# Fitting a nanobody to 4,5-DOPA dioxygenase extradiol

How can a nanobody grip a loop-rich surface where aromatic rings lie among charged side chains? On 4,5-DOPA dioxygenase extradiol, it must cover nonpolar patches without stranding polar groups away from water. All structures and binding effects here are computed and would need experimental testing.

Target sequence: MTPLVKDIIMSSTRMPALFLGHGSPMNVLEDNLYTRSWQKLGMTLPRPQAIVVVSAHWFTRGTGVTAMETPPTIHDFGGFPQALYDTHYPAPGSPALAQRLVELLAPIPVTLDKEAWGFDHGSWGVLIKMYPDADIPMVQLSIDSSKPAAWHFEMGRKLAALRDEGIMLVASGNVVHNLRTVKWHGDSSPYPWATSFNEYVKANLTWQGPVEQHPLVNYLDHEGGTLSNPTPEHYLPLLYVLGAWDGQEPITIPVEGIEMGSLSMLSVQIG

Starting nanobody: DVQLVESGGGLVQPGGSLRLSCAASESFFSAYTMAWYRQGPGEQRELVAVIYEYGNTRYADSVKGRFTISRDNAKNMVYLLMSNLRPEDTAVYYCNRYSSGPWGQGTQVTVSS

Structure prediction before any mutation:
Amino acid sequence: MTPLVKDIIMSSTRMPALFLGHGSPMNVLEDNLYTRSWQKLGMTLPRPQAIVVVSAHWFTRGTGVTAMETPPTIHDFGGFPQALYDTHYPAPGSPALAQRLVELLAPIPVTLDKEAWGFDHGSWGVLIKMYPDADIPMVQLSIDSSKPAAWHFEMGRKLAALRDEGIMLVASGNVVHNLRTVKWHGDSSPYPWATSFNEYVKANLTWQGPVEQHPLVNYLDHEGGTLSNPTPEHYLPLLYVLGAWDGQEPITIPVEGIEMGSLSMLSVQIG
Amino acid sequence: DVQLVESGGGLVQPGGSLRLSCAASESFFSAYTMAWYRQGPGEQRELVAVIYEYGNTRYADSVKGRFTISRDNAKNMVYLLMSNLRPEDTAVYYCNRYSSGPWGQGTQVTVSS
């Protein structure tokens, strides 16, 4: 066995990156197709040393990262059962990882948040199923509302290095998220535009080329794009994960479905 | 151009009330978490109240039970109803999206004993 062949076979392993369609906060209290998929991911994927979360619900001007030792559980929803407000996810923070992100993302200004945010339900709502012991250090990175989709894809490219450092990227959103059209009762079948846009996302996950030509960067060019995402915050997390793809790793879909007509639970795994 | 314009401050006696307003000329306002901050004389700016995009709220301990934050997404407005005001509430009050960004000029609240 030659050293070169052995070195090739024993090449480094990267942590996977995940985009999870988090859906309703009610999933925290439920046992369903999606929560079982999240549990399976936690049981089968390599266990990370730490997690960077990009959640739809931390939508800011400028880029922030949580930097406190014990980030609070944020109940950033209203009109749900008390059991959800009683739920806590006491995972430790990581000031060291937050500082690593400041350095990694330089010269992009990154604000260290020591007091204001924490883990919103887009984050803890999925992670409580993946890692119920809440024992993996985590930080949240905010979505800069002032930047175009291409910029968020490029952020994913910068974050990719963390995958070689034992850090899992977890993005949380919904590629179709239109709460004005949600079918709260009765027929919950997907709208045709929601299905069409969801299929457009799936068809283009493995696209490669210049970022400004990427179909998923240009998602608003699709006829269902604006209806599926009247505001961008639930879609943009996907681009952080796609940007972290090396172009050769498998891309898989652990679970999918469209709930209540206009809420896509599509999840994407890289690596 | 994003602008946040605070108003509603003024001079009030202890025990009085004021309602602060914040007008935002911001796209995607309904997706933001909004907050009120204050800065007293010689002090650092501190968080006072937070309202999340779906309406849940959080308060600094010093103002719990006296202040109420609310929002009107149709008008792109955030409000702070301040009741039972105390001299230590004297400050310039600012609204903002969470995280860094340009601050407005704020609105002065003076509680004179």

Numbering is sequential along each chain, not by an antibody scheme. Substituted residues are the binder's, and those they touch are the target's. Each mutant is built on and compared with the best design so far, the template.

## CDR1 and CDR3 around Phe59 and Arg61

The starting design has no dependable docked position, so its contacts are unknown. What is the net effect of Phe28 to Tyr with Arg97 to Gln? A large predicted gain, making this the template. Tyr28 rests on target Phe59, Thr231 and Pro232, while Gln97 grazes Arg61. Removing a positive charge near that arginine may help, though neither substitution is tested alone.

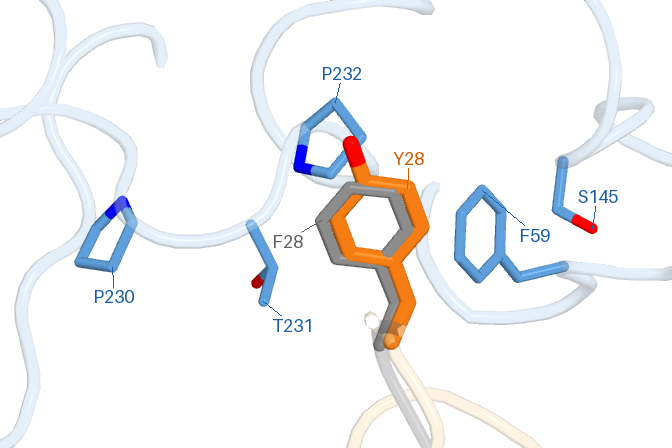
Phe28 to Tyr near target Phe59, Thr231 and Pro232, with the old side chain gray, the new orange and target residues blue. Here and below, any dashes link polar atoms that lie close in one sampled model; some don't hold up in repeat predictions, and the text doesn't count them.

Is Tyr28 to Met, with Ala31 to Met beside target Phe59 and Glu233, harmful or helpful? Harmful, the prediction says. Met31 adds Thr231, but Met28 keeps only Phe59, and binder Glu53 and Tyr54 lose target His57. A flexible chain may cover this patch less well than a ring.

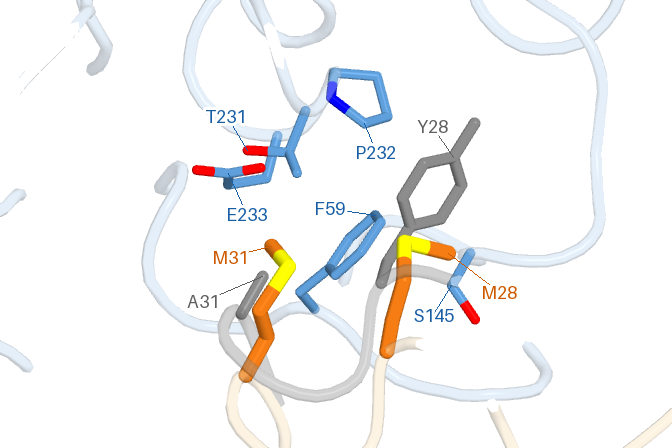
Tyr28 to Met and Ala31 to Met near target Phe59, Thr231 and Glu233.

Assume Ala31 to Tyr comes with Ser99 to Phe, where serine touches target Trp58. Is binding predicted to drop? Yes, steeply, and the docking becomes uncertain. Either ring may crowd a space that held a small residue.

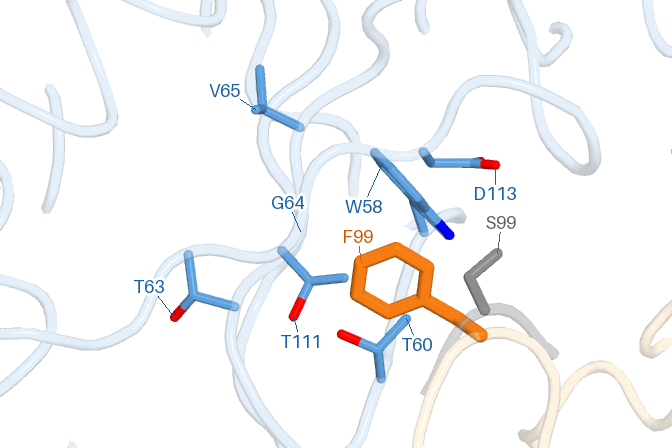
Ser99 to Phe near target Trp58, Thr111 and Asp113.

Binder Tyr32 touches Phe59 and Thr60 and hydrogen-bonds to Ser145; binder Pro102 leans on Arg61. Would you call Tyr32 to Ala with Pro102 to Leu favourable? It is predicted to be very unfavourable, with no reliable placement. Alanine may leave Phe59 uncovered, or losing proline may loosen CDR3.

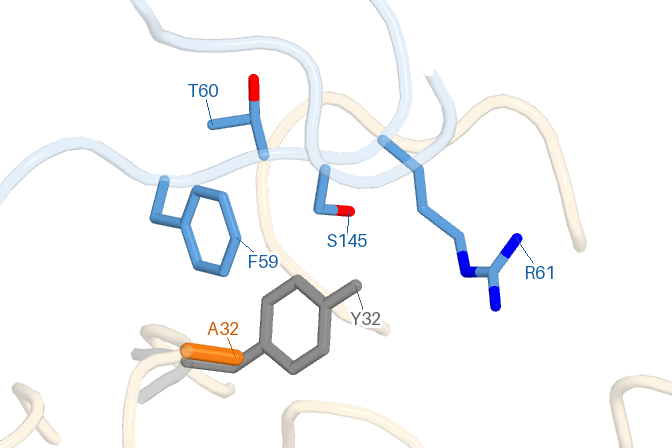
Tyr32 to Ala near target Phe59, Thr60 and Ser145.

Binder Arg58 and Ser100 hydrogen-bond to the backbones of Ala116 and Arg61, respectively, and Gly101 brushes Arg61. Do Ala31 to Val, Arg58 to Ser, Ser100 to Asn and Gly101 to Lys together improve affinity? No, predicted affinity is poorer. Val31 adds Thr231, Asn100 meets Gly62 and bonds to Thr111, and Lys101 still skims Arg61. Both backbone bonds vanish, perhaps outweighing the gains.

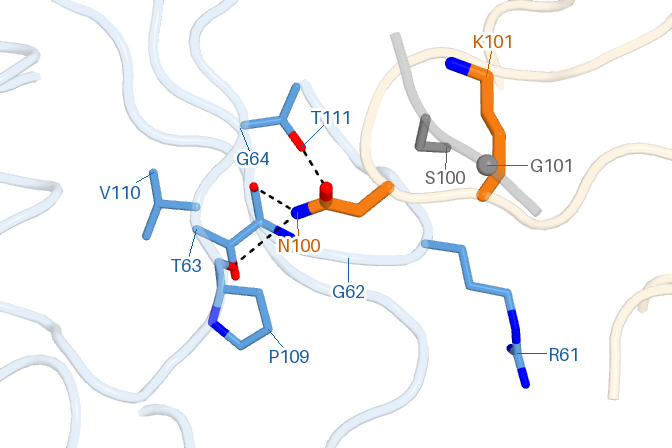
Ser100 to Asn and Gly101 to Lys near target Arg61, Gly62 and Thr111.

If the binder carried Gln97 to Arg, by target Arg61, and Ser99 to Leu, by Trp58, would binding strengthen? No, it is expected to weaken greatly, and no clear pose emerges. The restored arginine may repel Arg61, although leucine could also fit badly.

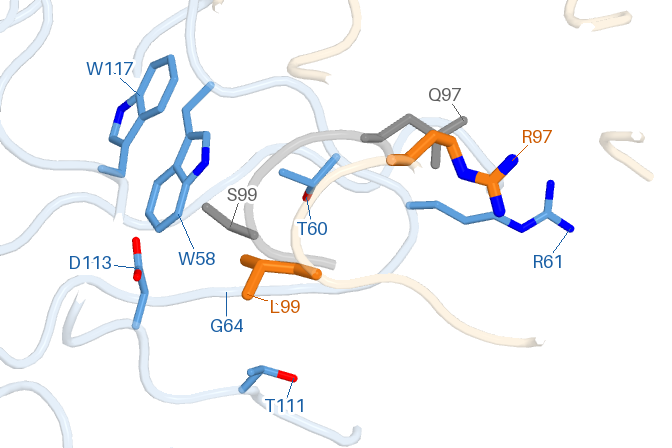
Gln97 to Arg and Ser99 to Leu near target Trp58, Thr60 and Arg61.

## The loops facing His57, Phe59 and Trp117

Binder Glu53 hydrogen-bonds to His57 but sits near the like-charged Glu233. What is the net effect of Glu53 to Arg with Ser99 to His, beside Trp58? A predicted loss. Arg53 forms a salt bridge with Glu233, and His99 adds Thr111, Ala116 and a hydrogen bond to Asp113. The lost His57 bond may matter more than these attractive additions.

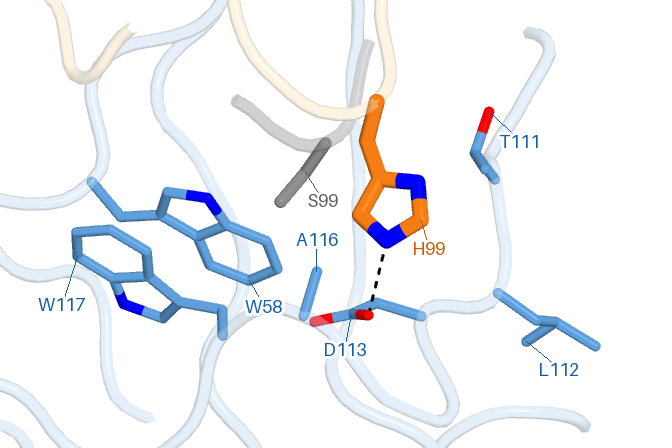
Ser99 to His near target Trp58, Thr111 and Asp113.

Is Glu53 to Gly with Arg58 to Phe, replacing the partners of His57 and Ala116, helpful or harmful? Very harmful, by prediction. Neither new residue holds a steady contact, and binder Tyr32 and Ser99 slip off Thr60 and Trp58. The missing hydrogen bonds may have steadied the wider interface.

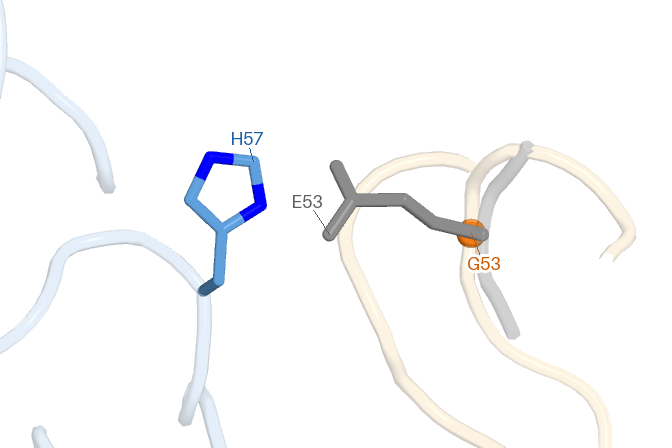
Glu53 to Gly near target His57.

Suppose Tyr28 to Trp, on the Phe59 patch, joins Thr33 to Ile, where threonine touches Trp117. Is binding predicted to fall? Yes, sharply, leaving the pose unresolved. Both new side chains are larger and may overfill their places.

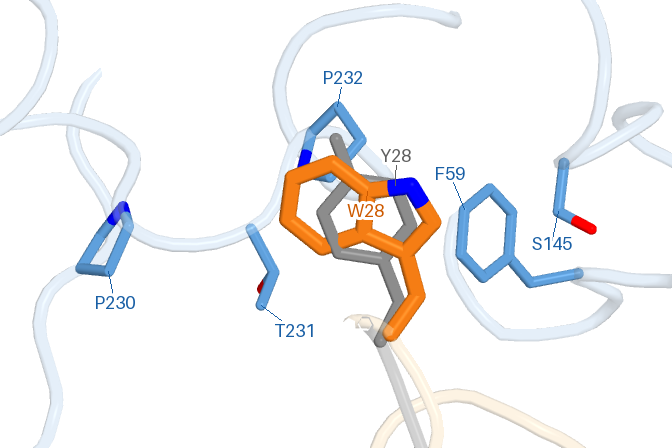
Tyr28 to Trp near target Phe59, Thr231 and Pro232.

Could Tyr28 to Asp with Glu53 to Met, at the Phe59 and His57 contacts, be favourable? The prediction is strongly unfavourable, with no trustworthy docking. Aspartate brings charge to a largely nonpolar patch, and methionine cannot match glutamate's hydrogen bonding; either could be responsible.

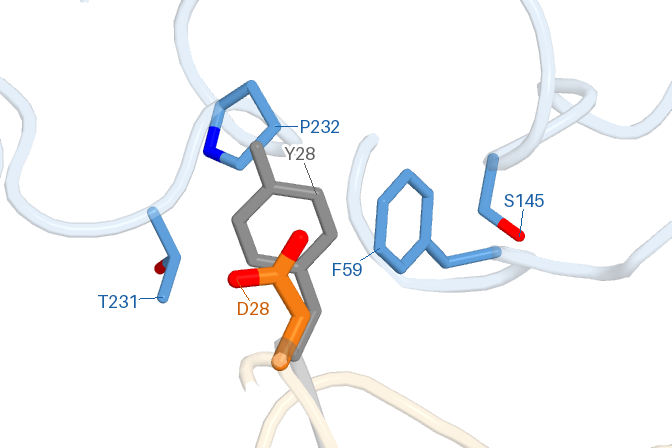
Tyr28 to Asp near target Phe59, Thr231 and Pro232.

Binder Tyr52 lies against Ile74, Asp76 and Trp117. Does Tyr52 to Val, with Tyr28 to Asn over Phe59, give better affinity? No, predicted affinity is far poorer and the placement doubtful. Removing both rings probably sacrifices too much contact surface.

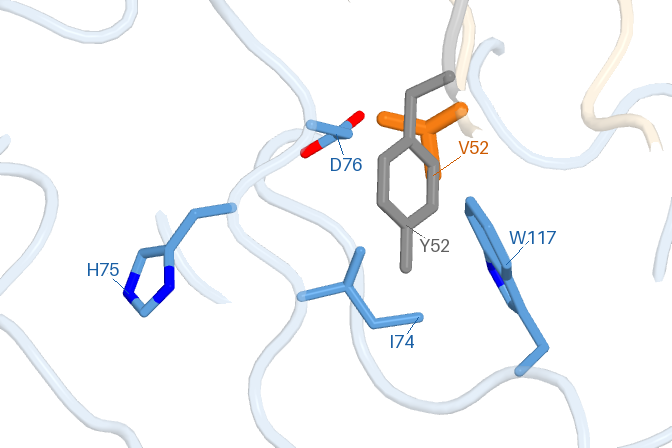
Tyr52 to Val near target Ile74, Asp76 and Trp117.

If Tyr28 to Asp, at Phe59, were paired with Ser99 to Leu, at Trp58, would binding get stronger? No, it is predicted to weaken greatly, without a settled pose. Each substitution has appeared in another losing pair, so both are suspect and neither is isolated.

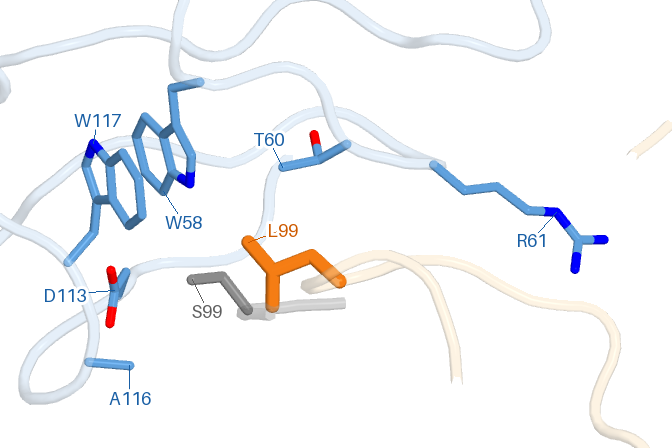
Ser99 to Leu near target Trp58, Thr60 and Asp113.

## CDR3 and CDR1 along Trp58 to Arg61

Binder Tyr98 touches Ala116 and Trp117 and hydrogen-bonds to the Ala116 backbone. What is the net effect of Tyr98 to Leu with Ser99 to Ile, next to Trp58? A predicted gain, and both substitutions enter the template. Leu98 keeps only Trp117, but Ile99 spans Trp58, Thr60, Thr111 and Asp113, and binder Leu47 reaches Ala116. Isoleucine branches nearer the backbone than leucine, phenylalanine or histidine, which may suit this space, though each came with different companions.

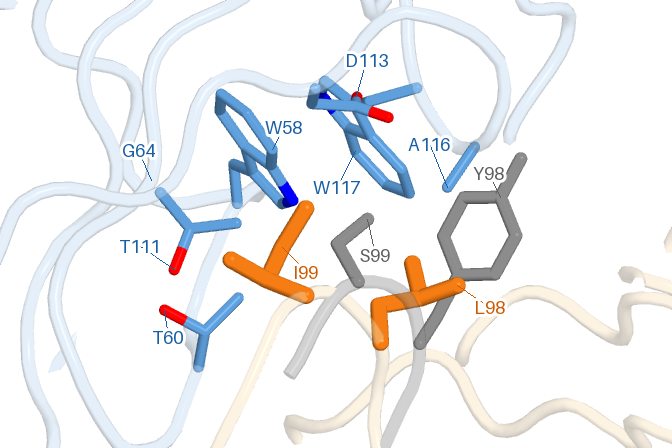
Tyr98 to Leu and Ser99 to Ile near target Trp58, Thr111 and Trp117.

In this template, binder Glu26 forms a salt bridge with Arg61, Ala31 touches Phe59 and Glu233, Tyr32 spans Phe59 to Arg61 and bonds to Ser145, and Ser100 bonds to the Arg61 backbone. Are Glu26 to Asp, Ala31 to Val, Tyr32 to Ile and Ser100 to Pro together harmful or helpful? Helpful, as modelled, and all are carried forward.

Asp26 and Val31 keep their predecessors' partners, Ile32 retains only Phe59, and Pro100 has no steady contact. Binder Gln97 now meets Thr60 and bonds to the Arg61 backbone, while Leu98 gains Ala116 as Leu47 loses it. Proline may stiffen CDR3 usefully, and isoleucine may cover Phe59 better than alanine could, but the credit cannot be divided.

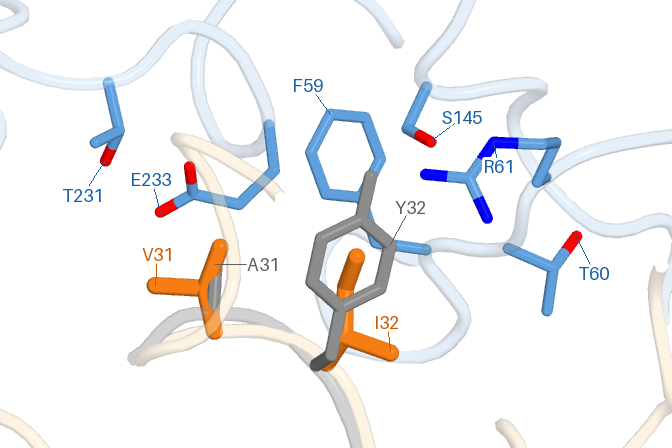
Ala31 to Val and Tyr32 to Ile near target Phe59, Ser145 and Glu233.

## The CDR2 rings and their CDR3 neighbours

Binder Tyr54 touches His57 and Phe77. Assume Tyr54 to Phe is introduced with Gln97 to Leu, at Thr60 and Arg61. Is binding predicted to drop? Yes, so the template stands. Phe54 keeps Phe77 but loses His57; Leu97 keeps its neighbours but loses the backbone bond. Although binder Ile99 gains Gly64, the removed polar groups seem worth more.

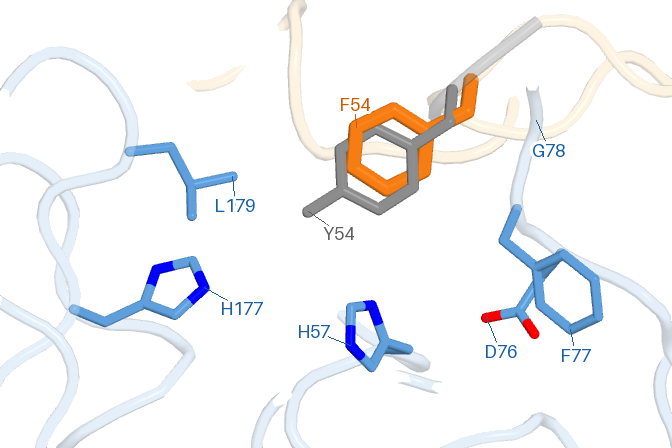
Tyr54 to Phe near target His57 and Phe77.

Tyr52 still touches Ile74, Asp76 and Trp117, and Leu98 touches Ala116 and Trp117. Would you judge Tyr52 to Phe with Leu98 to Phe favourable? It is predicted to be very unfavourable. Both new rings keep the same partners, so the contacts do not explain the loss.

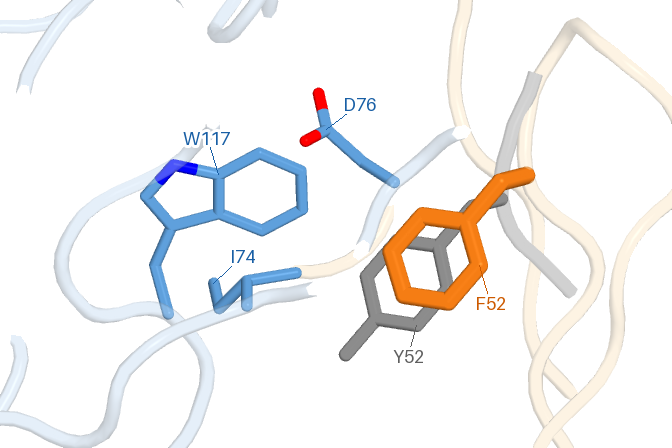
Tyr52 to Phe near target Ile74, Asp76 and Trp117.

## What the target wants

The best design overall is the mutant that introduced Asp26, Val31, Ile32 and Pro100, retaining Tyr28, Gln97, Leu98 and Ile99. It has a confidently modelled interface and is predicted to bind far better than the start.

Its sequence: DVQLVESGGGLVQPGGSLRLSCAASDSYFSVITMAWYRQGPGEQRELVAVIYEYGNTRYADSVKGRFTISRDNAKNMVYLLMSNLRPEDTAVYYCNQLIPGPWGQGTQVTVSS

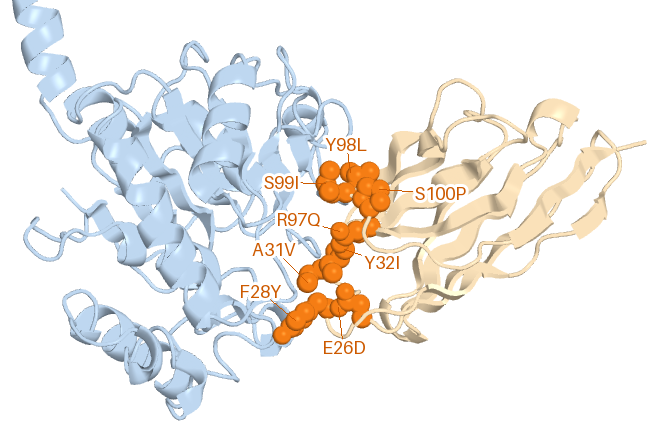
The final complex, target pale blue and binder pale orange, with side chains that differ from the start as orange spheres.

The predictions favour covering the target's aromatic residues with well-fitted side chains. Phe59 takes binder Tyr28 and the branched Val31 and Ile32. Trp117 takes Thr33, Tyr52 and Leu98, Trp58 takes Ile99, and Phe77 takes Tyr54.

They also favour polar anchors around that packing: an acid at binder position 26 for Arg61, Glu53 for His57, and Asn56, Arg58 and Gln97 for the backbones of His75, Ala116 and Arg61, respectively.

Since substitutions always came in groups, the cautions are tentative. The predictions discourage replacing binder Tyr28, Tyr52 or Tyr54, placing large residues at 31, putting leucine or a ring at 99, restoring arginine at 97, and trading away the hydrogen bonds of Glu53, Arg58 or Gln97.